# Side-chain substitutions in a minibinder against a mycolicibacterial SCP2 domain

The site on this SCP2 domain-containing protein, from an unclassified Mycolicibacterium, posed a mixed chemical problem: its helices and loops set nonpolar side chains beside positively charged ones, and the 82-residue helical minibinder had to accommodate both. Nothing was measured, and all structures and binding outcomes were computed.

Target sequence: MPAFTEPGELRRYVGAVFEHALADDDLGPKLSGLGIVLRMVTTDPDDQLTVDLTNKVVGTEDTTPNTTMHLSSETANGFWQGKVNIQAAMARRKVKVDGKLAPLMGLLPAARQLFPVYVDVLRGEGRTDLIVD

Starting binder: SFKKFKKAINKRFNKVLKVIKKLKKIPEFIKKAVIEEGSKINKELVKLFEQGEIEDDEVEEVAENFSEIWDKILEELEEAAQ

The predicted pose of the binder on its target:
Amino acid sequence: MPAFTEPGELRRYVGAVFEHALADDDLGPKLSGLGIVLRMVTTDPDDQLTVDLTNKVVGTEDTTPNTTMHLSSETANGFWQGKVNIQAAMARRKVKVDGKLAPLMGLLPAARQLFPVYVDVLRGEGRTDLIVD
Amino acid sequence: SFKKFKKAINKRFNKVLKVIKKLKKIPEFIKKAVIEEGSKINKELVKLFEQGEIEDDEVEEVAENFSEIWDKILEELEEAAQ
Repeated sequence: MPAFTEPGELRRYVGAVFEHALADDDLGPKLSGLGIVLRMVTTDPDDQLTVDLTNKVVGTEDTTPNTTMHLSSETANGFWQGKVNIQAAMARRKVKVDGKLAPLMGLLPAARQLFPVYVDVLRGEGRTDLIVD
Repeated sequence: SFKKFKKAINKRFNKVLKVIKKLKKIPEFIKKAVIEEGSKINKELVKLFEQGEIEDDEVEEVAENFSEIWDKILEELEEAAQ
């Protein structure tokens, strides 16, 4: 079943998480040091979000990504709550990545610290129906 | 067999560890992340298999996909270290 019901939710929830992380004194420098411009391309519904980690810009769709990630909104929602191991999802073809895999692995420890932030964003947006137990 | 699957995954990851520890030009944060995230995957794939999320007839494909992912990571690390 699709987690997101309309375009815009990817930016609203996941984008907010990246804005929080890039503003953080500990996580921001770690993320900006990875050297990636990440585009997330989701399905069900079709949507995308580009984050320039180097320049700390969220939602910069005019910037050419060097790393692109393809996944369903259900998989994205599960990942940001710690219910999906991204490497296992890639091995099972639920997630496809084109671009820089090694720096992307550097994103994962930071993402773990952000799982509670994502859940808080869902609560603040009135989408507690998306919270996975 | 599942034992063969686990052994192949561990062998691939150990090869990456050998190479990454010798690379001087890779930022330490990335090295640590690759090591930490790679060390977790074997447990996760074992769990998925035991839970029925990876079926017996999928085991070879999943192992092959995993190997391709880590071969690409190794290639990226070696290129970055030049």

Each candidate was built from the incumbent, the best design so far, and compared with it. Substitutions always refer to the binder.

## 1. I41F

Ile41, in binder helix 2, lay against target Gln87 and Ala88. The predicted change in binding was an increase, and the candidate became the incumbent. Phe41 kept both contacts and reached target Ala91, as did binder Leu45. The larger ring probably covered these small alanines more completely.

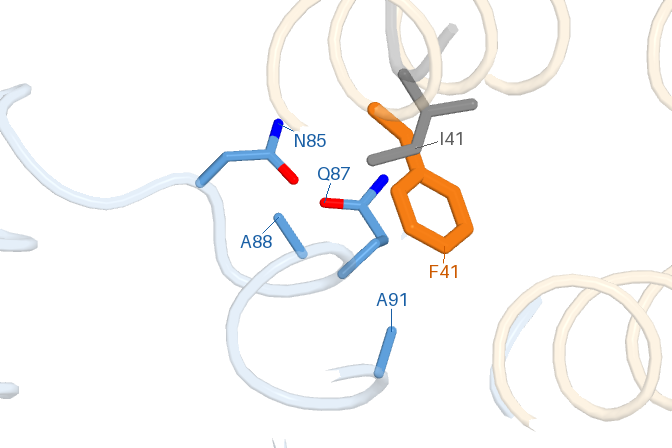
I41F beside target Asn85, Gln87, Ala88 and Ala91, with the old side chain gray, the new one orange and target residues blue. Throughout, dashed lines are the polar contacts of just the one model drawn; the description keeps to bonds found in a majority of the models.

## 2. E61I

Glu61, in helix 3, formed a salt bridge with target Arg93. Predicted affinity fell relative to the incumbent. Ile61 made no persistent target contact, and binder Leu48 and Ile54 lost touch with target Arg92. Removing the arginine's charge partner was the likely cost.

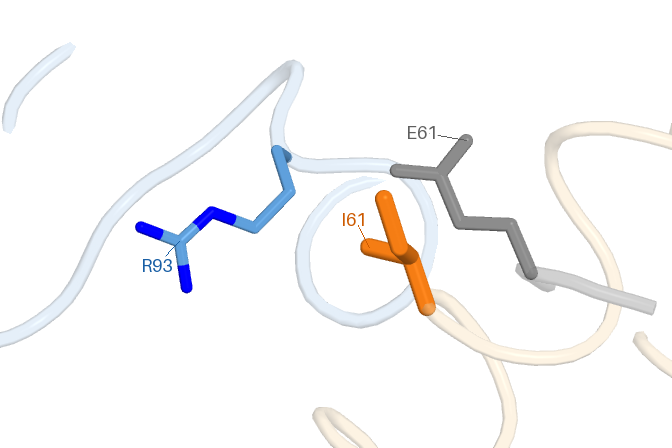
E61I with target Arg93.

## 3. K4A/I9L/K40R

Lys4 and Ile9, in helix 1, had no lasting target contacts, while Lys40 in helix 2 rested against target Arg112 despite their like charges. Computed affinity increased, and all three substitutions were carried forward. Ala4 and Leu9 remained off the interface, and Arg40 still lay against Arg112. The contacts did not explain the gain.

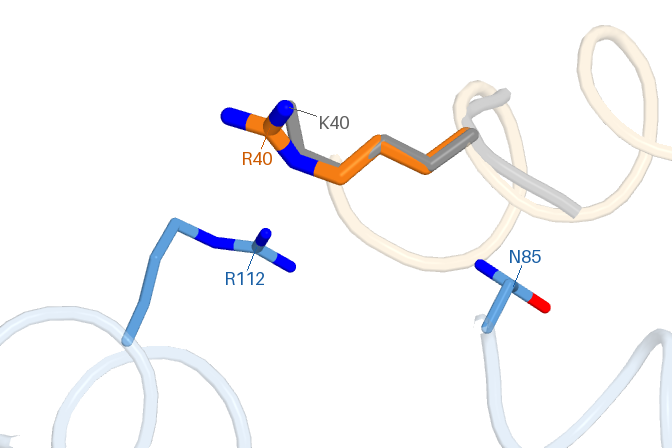
K40R with target Asn85 and Arg112.

## 4. F29L/R40Q/F41Y

In helix 2, Phe29 touched target Leu34, Arg40 touched Arg112, and Phe41 covered Gln87, Ala88 and Ala91. The candidate was predicted to underperform the incumbent. Leu29 and Gln40 only grazed the target, while Tyr41 hydrogen-bonded to the Gln87 backbone but lost Ala91. Thinner packing at any of the three positions may have outweighed the new bond.

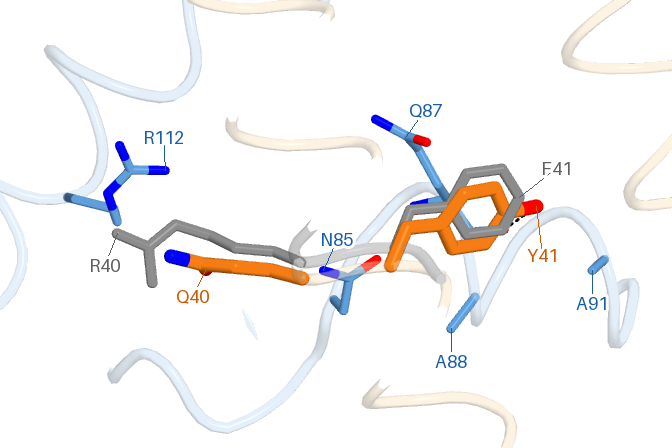
F41Y and R40Q with target Asn85, Gln87, Ala88, Ala91 and Arg112.

## 5. I30L/I69K/K72F

Ile30 in helix 2 brushed target Leu34 and Gly106. In helix 3, Ile69 lay on target Met90 and Ala91, and Lys72 touched Leu101 and hydrogen-bonded to the Gly99 backbone. Modelled binding was far worse than the incumbent's. Leu30 stayed marginal, Lys69 lost Ala91, and Phe72 kept Leu101 without the hydrogen bond. The charge on a nonpolar patch and the missing donor were both plausible causes.

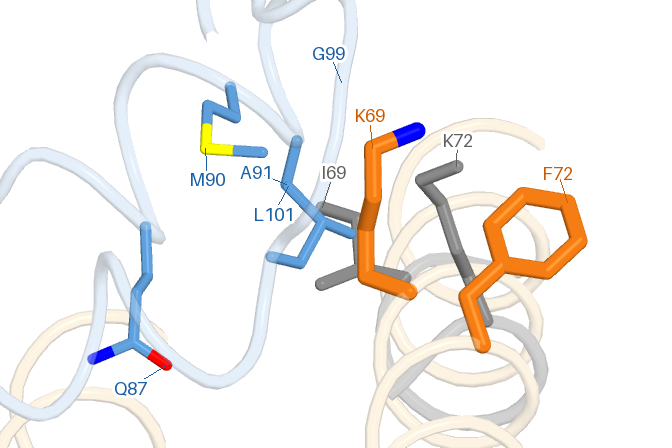
I69K and K72F with target Gln87, Met90, Ala91, Gly99 and Leu101.

## 6. L48Y/E53I/L77M

Leu48 in helix 2 leaned on target Arg92, and Glu53 in the following loop made a backbone hydrogen bond with that arginine. Leu77 in helix 3 touched target Ala102. The set was a predicted step backward. Tyr48 retained its contact, but Ile53 and Met77 scarcely reached their partners, suggesting a looser fit at both ends of the interface.

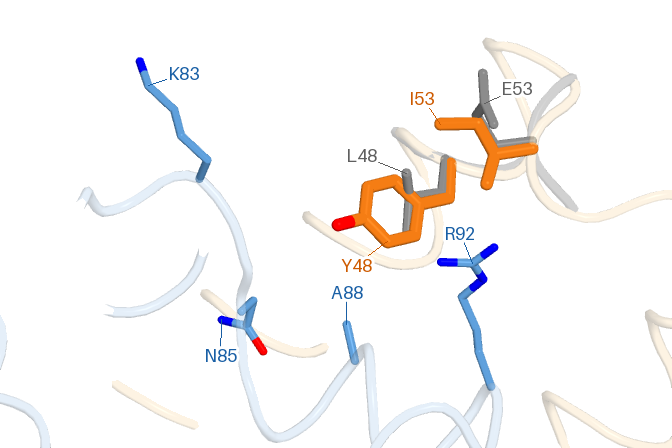
L48Y and E53I with target Lys83, Asn85, Ala88 and Arg92.

## 7. F49K/A63L/I73V

Phe49 in helix 2 and Ala63 in helix 3 had no stable target contacts, whereas Ile73 in helix 3 met target Leu101 and Met105. The model indicated a gain in binding, and this candidate replaced the incumbent. Lys49 and Leu63 stayed clear of the target, Val73 kept both partners, and binder Trp70 gained Met105. The smaller valine may have eased that approach, although its effect was not isolated.

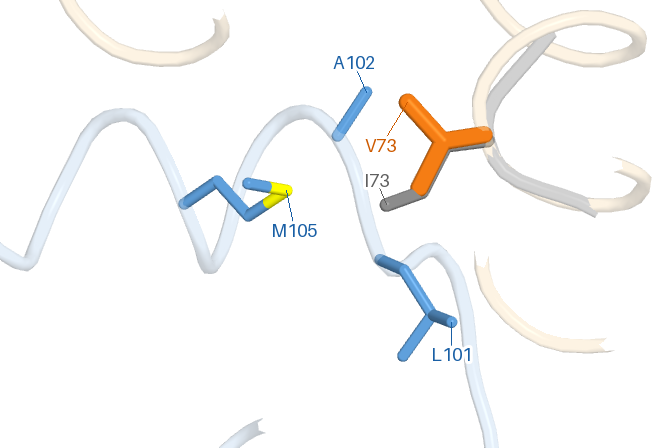
I73V with target Leu101, Ala102 and Met105.

## 8. F66L

Phe66, in helix 3, made only slight contact with target Ala91. Affinity was predicted to drop. Leu66 was equally peripheral, but binder Leu45 lost Ala91, so the ring may have served to support neighboring interface residues.

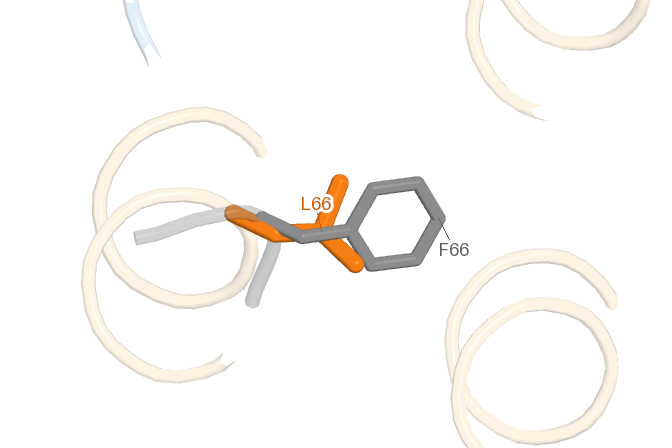
F66L, with no target residue near enough to be drawn.

## 9. L48E/E55L/S67E

Leu48 lay against target Arg92, while loop residue Glu55 and helix 3 residue Ser67 had no regular target partner. Computed affinity roughly matched that of the incumbent, which was retained. Glu48 and Glu53 both formed salt bridges with Arg92, and Leu55 and Glu67 stayed off the interface. The added charge pairs brought no evident net benefit.

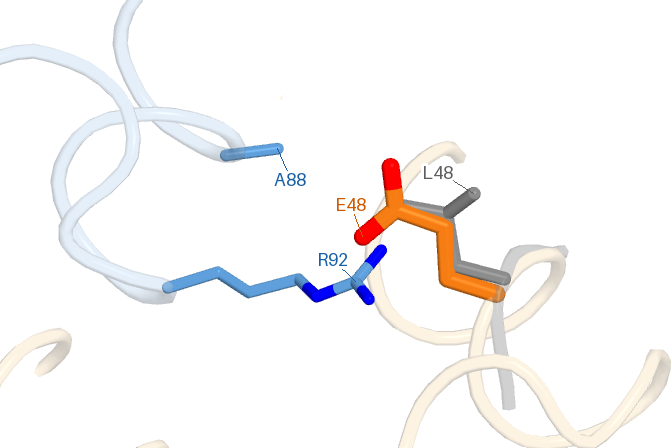
L48E with target Ala88 and Arg92.

## 10. L48E

Here Leu48, the neighbor of target Arg92, was replaced alone. The candidate was predicted to perform like the incumbent and was not adopted. Glu48 again paired with Arg92. The salt bridge probably just offset the lost nonpolar contact and the cost of desolvating the charges.

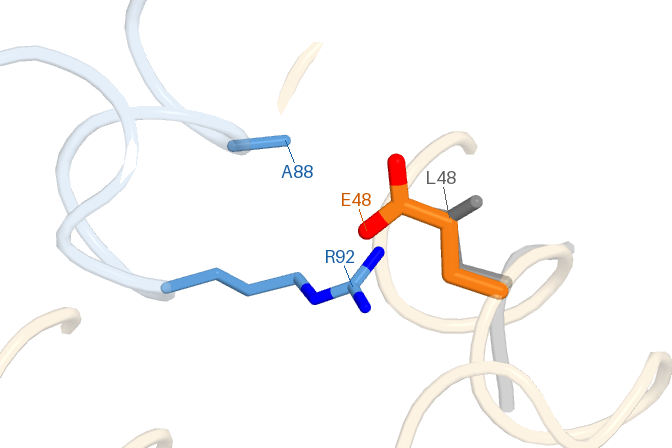
L48E alone, with target Ala88 and Arg92.

## 11. K25G

Lys25, in the loop before helix 2, did not engage the target consistently. Expected binding was on par with that of the incumbent, which stayed in place. Gly25 also made no lasting contact, consistent with a tolerant position outside the interface.

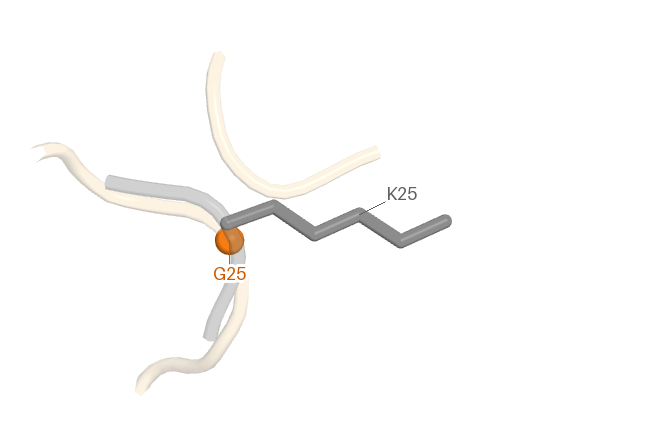
K25G, with no target residue within drawing range.

## 12. A4E/F41I/L45E

Ala4 was off the interface. Phe41 and Leu45 shared target Ala88 and Ala91, and Phe41 also touched Gln87. In predicted binding, the combination was a setback. Glu4 found no partner, Ile41 shifted to target Gln87 and Met105 with a backbone hydrogen bond to Asn85, and Glu45 hydrogen-bonded to Gln87. Neither Ile41 nor Glu45 covered the alanines, and the polar bonds apparently did not compensate.

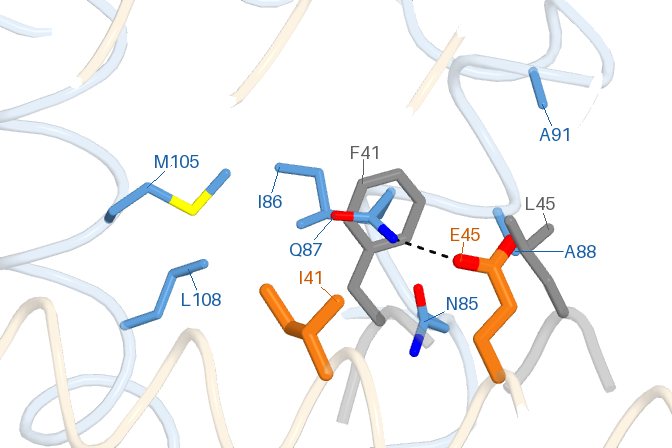
F41I and L45E with target Asn85, Gln87, Ala88, Ala91 and Met105.

## 13. L45H/E76L/L77H

Leu45 covered target Ala88 and Ala91, and Leu77 touched Ala102. Glu76, in helix 3, lay against target Lys100 and hydrogen-bonded to the backbone of Leu101 and Ala102. The computed change in binding was a large decrease. The complex could not be modelled reliably, leaving the new contacts unknown. Leucine cannot reproduce the glutamate's hydrogen bonds, and the histidines may have suited the alanines poorly.

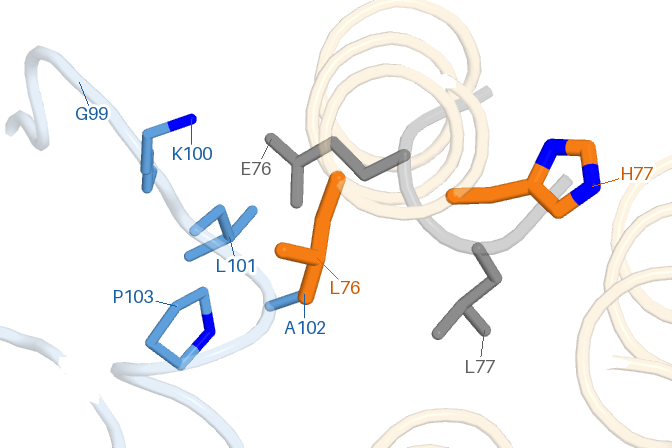
E76L and L77H with target Gly99, Lys100, Leu101, Ala102 and Pro103.

## 14. E61Y/W70Y/E76F

Glu61 paired with target Arg93, Trp70 touched Met105, and Glu76 bonded to the Leu101 and Ala102 backbone. Predicted affinity fell sharply, and no dependable binding arrangement emerged. Losing both carboxylates was a plausible cause. This was the second such result with Glu76 replaced, though neither candidate tested that position alone.

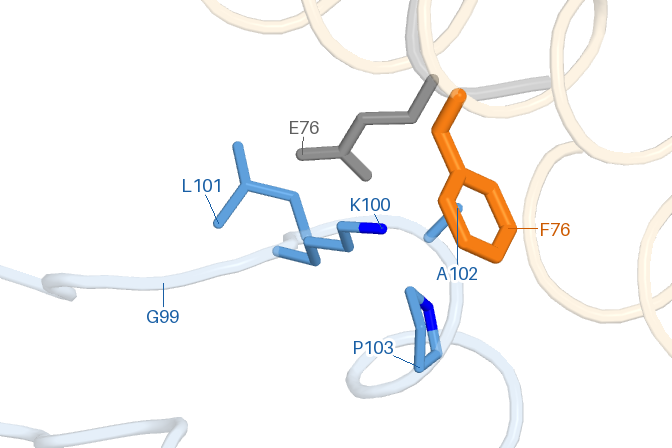
E76F with target Gly99 through Pro103, the variant overlaid on the earlier design's pose.

## 15. I30D/L48F/V62W

Ile30 skimmed target Leu34 and Gly106, Leu48 touched Arg92, and Val62 in helix 3 lightly met Ala91 and Arg92. Modelled affinity decreased relative to the incumbent. Asp30 left the interface, Phe48 moved to target Ala88, and Trp62 covered Ala88, Ala91 and Arg92. Binder Phe41 lost Ala91 and Phe29 lost Leu34, suggesting that the added bulk or new charge displaced useful packing.

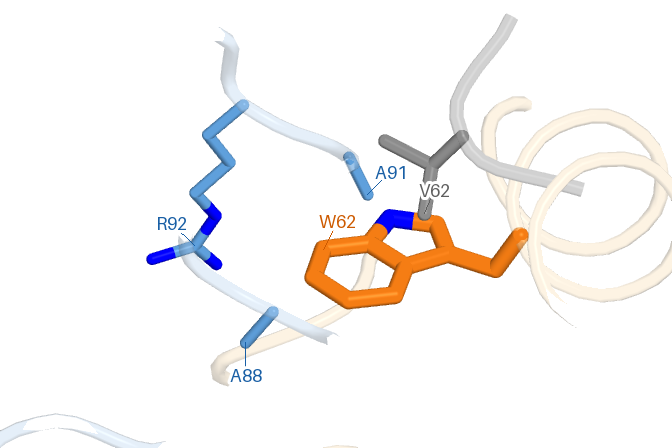
V62W with target Ala88, Ala91 and Arg92.

## 16. R40D/L45I/E53Q

Arg40 adjoined target Arg112, Leu45 covered Ala88 and Ala91, and Glu53 made its backbone hydrogen bond with Arg92. The candidate was predicted to underperform the incumbent by a wide margin. Asp40 formed a salt bridge with Arg112 and Gln53 kept the hydrogen bond, but Ile45 lost Ala91, and binder Val34 and Val73 lost target Met105. The disturbed packing probably outweighed the new charge pair.

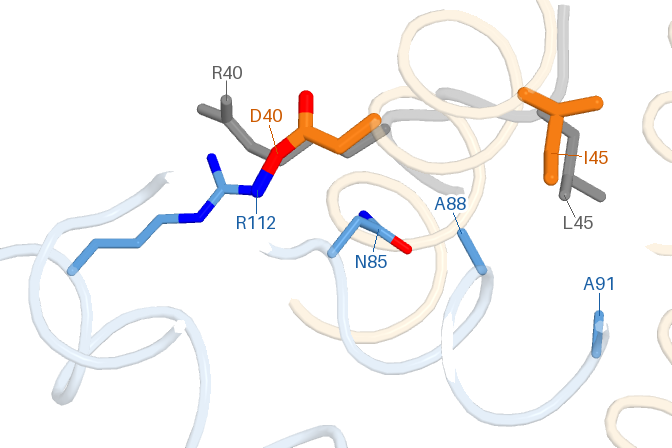
R40D and L45I with target Asn85, Ala88, Ala91 and Arg112.

## 17. I54A

Ile54, in the loop between helices 2 and 3, rested against target Arg92. Predicted binding was much worse than the incumbent's. Ala54 made no sustained contact, the bond between Glu53 and Arg92 disappeared, and binder Leu45 and Val34 lost target Ala91 and Met105, respectively. The isoleucine probably braced the loop against the arginine and helped to position the wider interface.

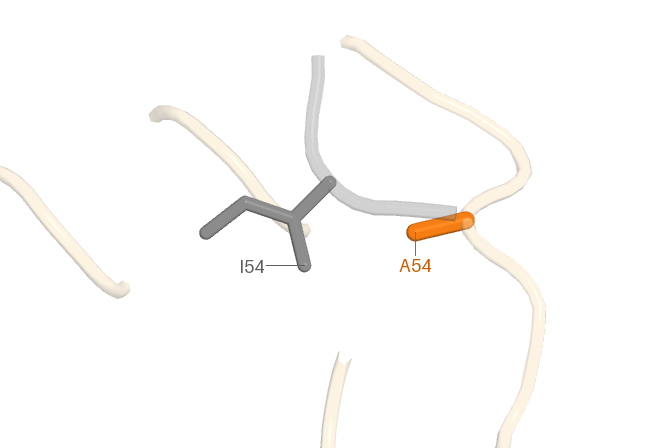
I54A, with the old binder overlaid on the new pose and no target residue close enough to be drawn.

## The resulting design and what the predictions favored

Candidate 7 was the best overall, carrying K4A/I9L/K40R/I41F/F49K/A63L/I73V. It was predicted to bind far better than the starting design, with a confidently modelled interface.

Final binder: SFKAFKKALNKRFNKVLKVIKKLKKIPEFIKKAVIEEGSRFNKELVKLKEQGEIEDDEVEEVLENFSEIWDKVLEELEEAAQ

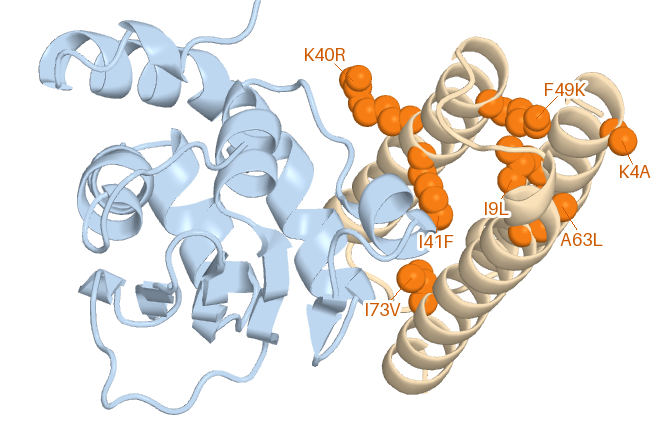
The whole final complex, with the target pale blue, the binder pale orange and side chains that differ from the start as orange spheres.

The predictions favored nonpolar cover for target Ala88, Met90 and Ala91, supplied by binder Phe41, Leu45 and Ile69, with Phe66 apparently in support. A second nonpolar group, binder Val34, Trp70, Val73 and Leu77, met target Leu101, Ala102 and Met105. Single substitutions gave the clearest preferences: phenylalanine over isoleucine at 41, phenylalanine over leucine at 66, isoleucine over alanine at 54, and glutamate over isoleucine at 61, opposite target Arg93.

The favored design also offered polar partners to the target backbone: Asn65 for Ala91, Lys72 for Gly99, and Glu76 for Leu101 and Ala102. Binder Glu37 paired with target Arg112. These roles were inferred from contacts or combined substitutions only.

The predictions argued against shortening Ile54, replacing the polar anchors with hydrophobic residues, or putting polar side chains or excess bulk on the alanine patch. Extra salt bridges were not reliably rewarded, since glutamate at 48 was neutral and aspartate at 40 accompanied a large predicted loss. Charge pairing was no reason to give up established packing.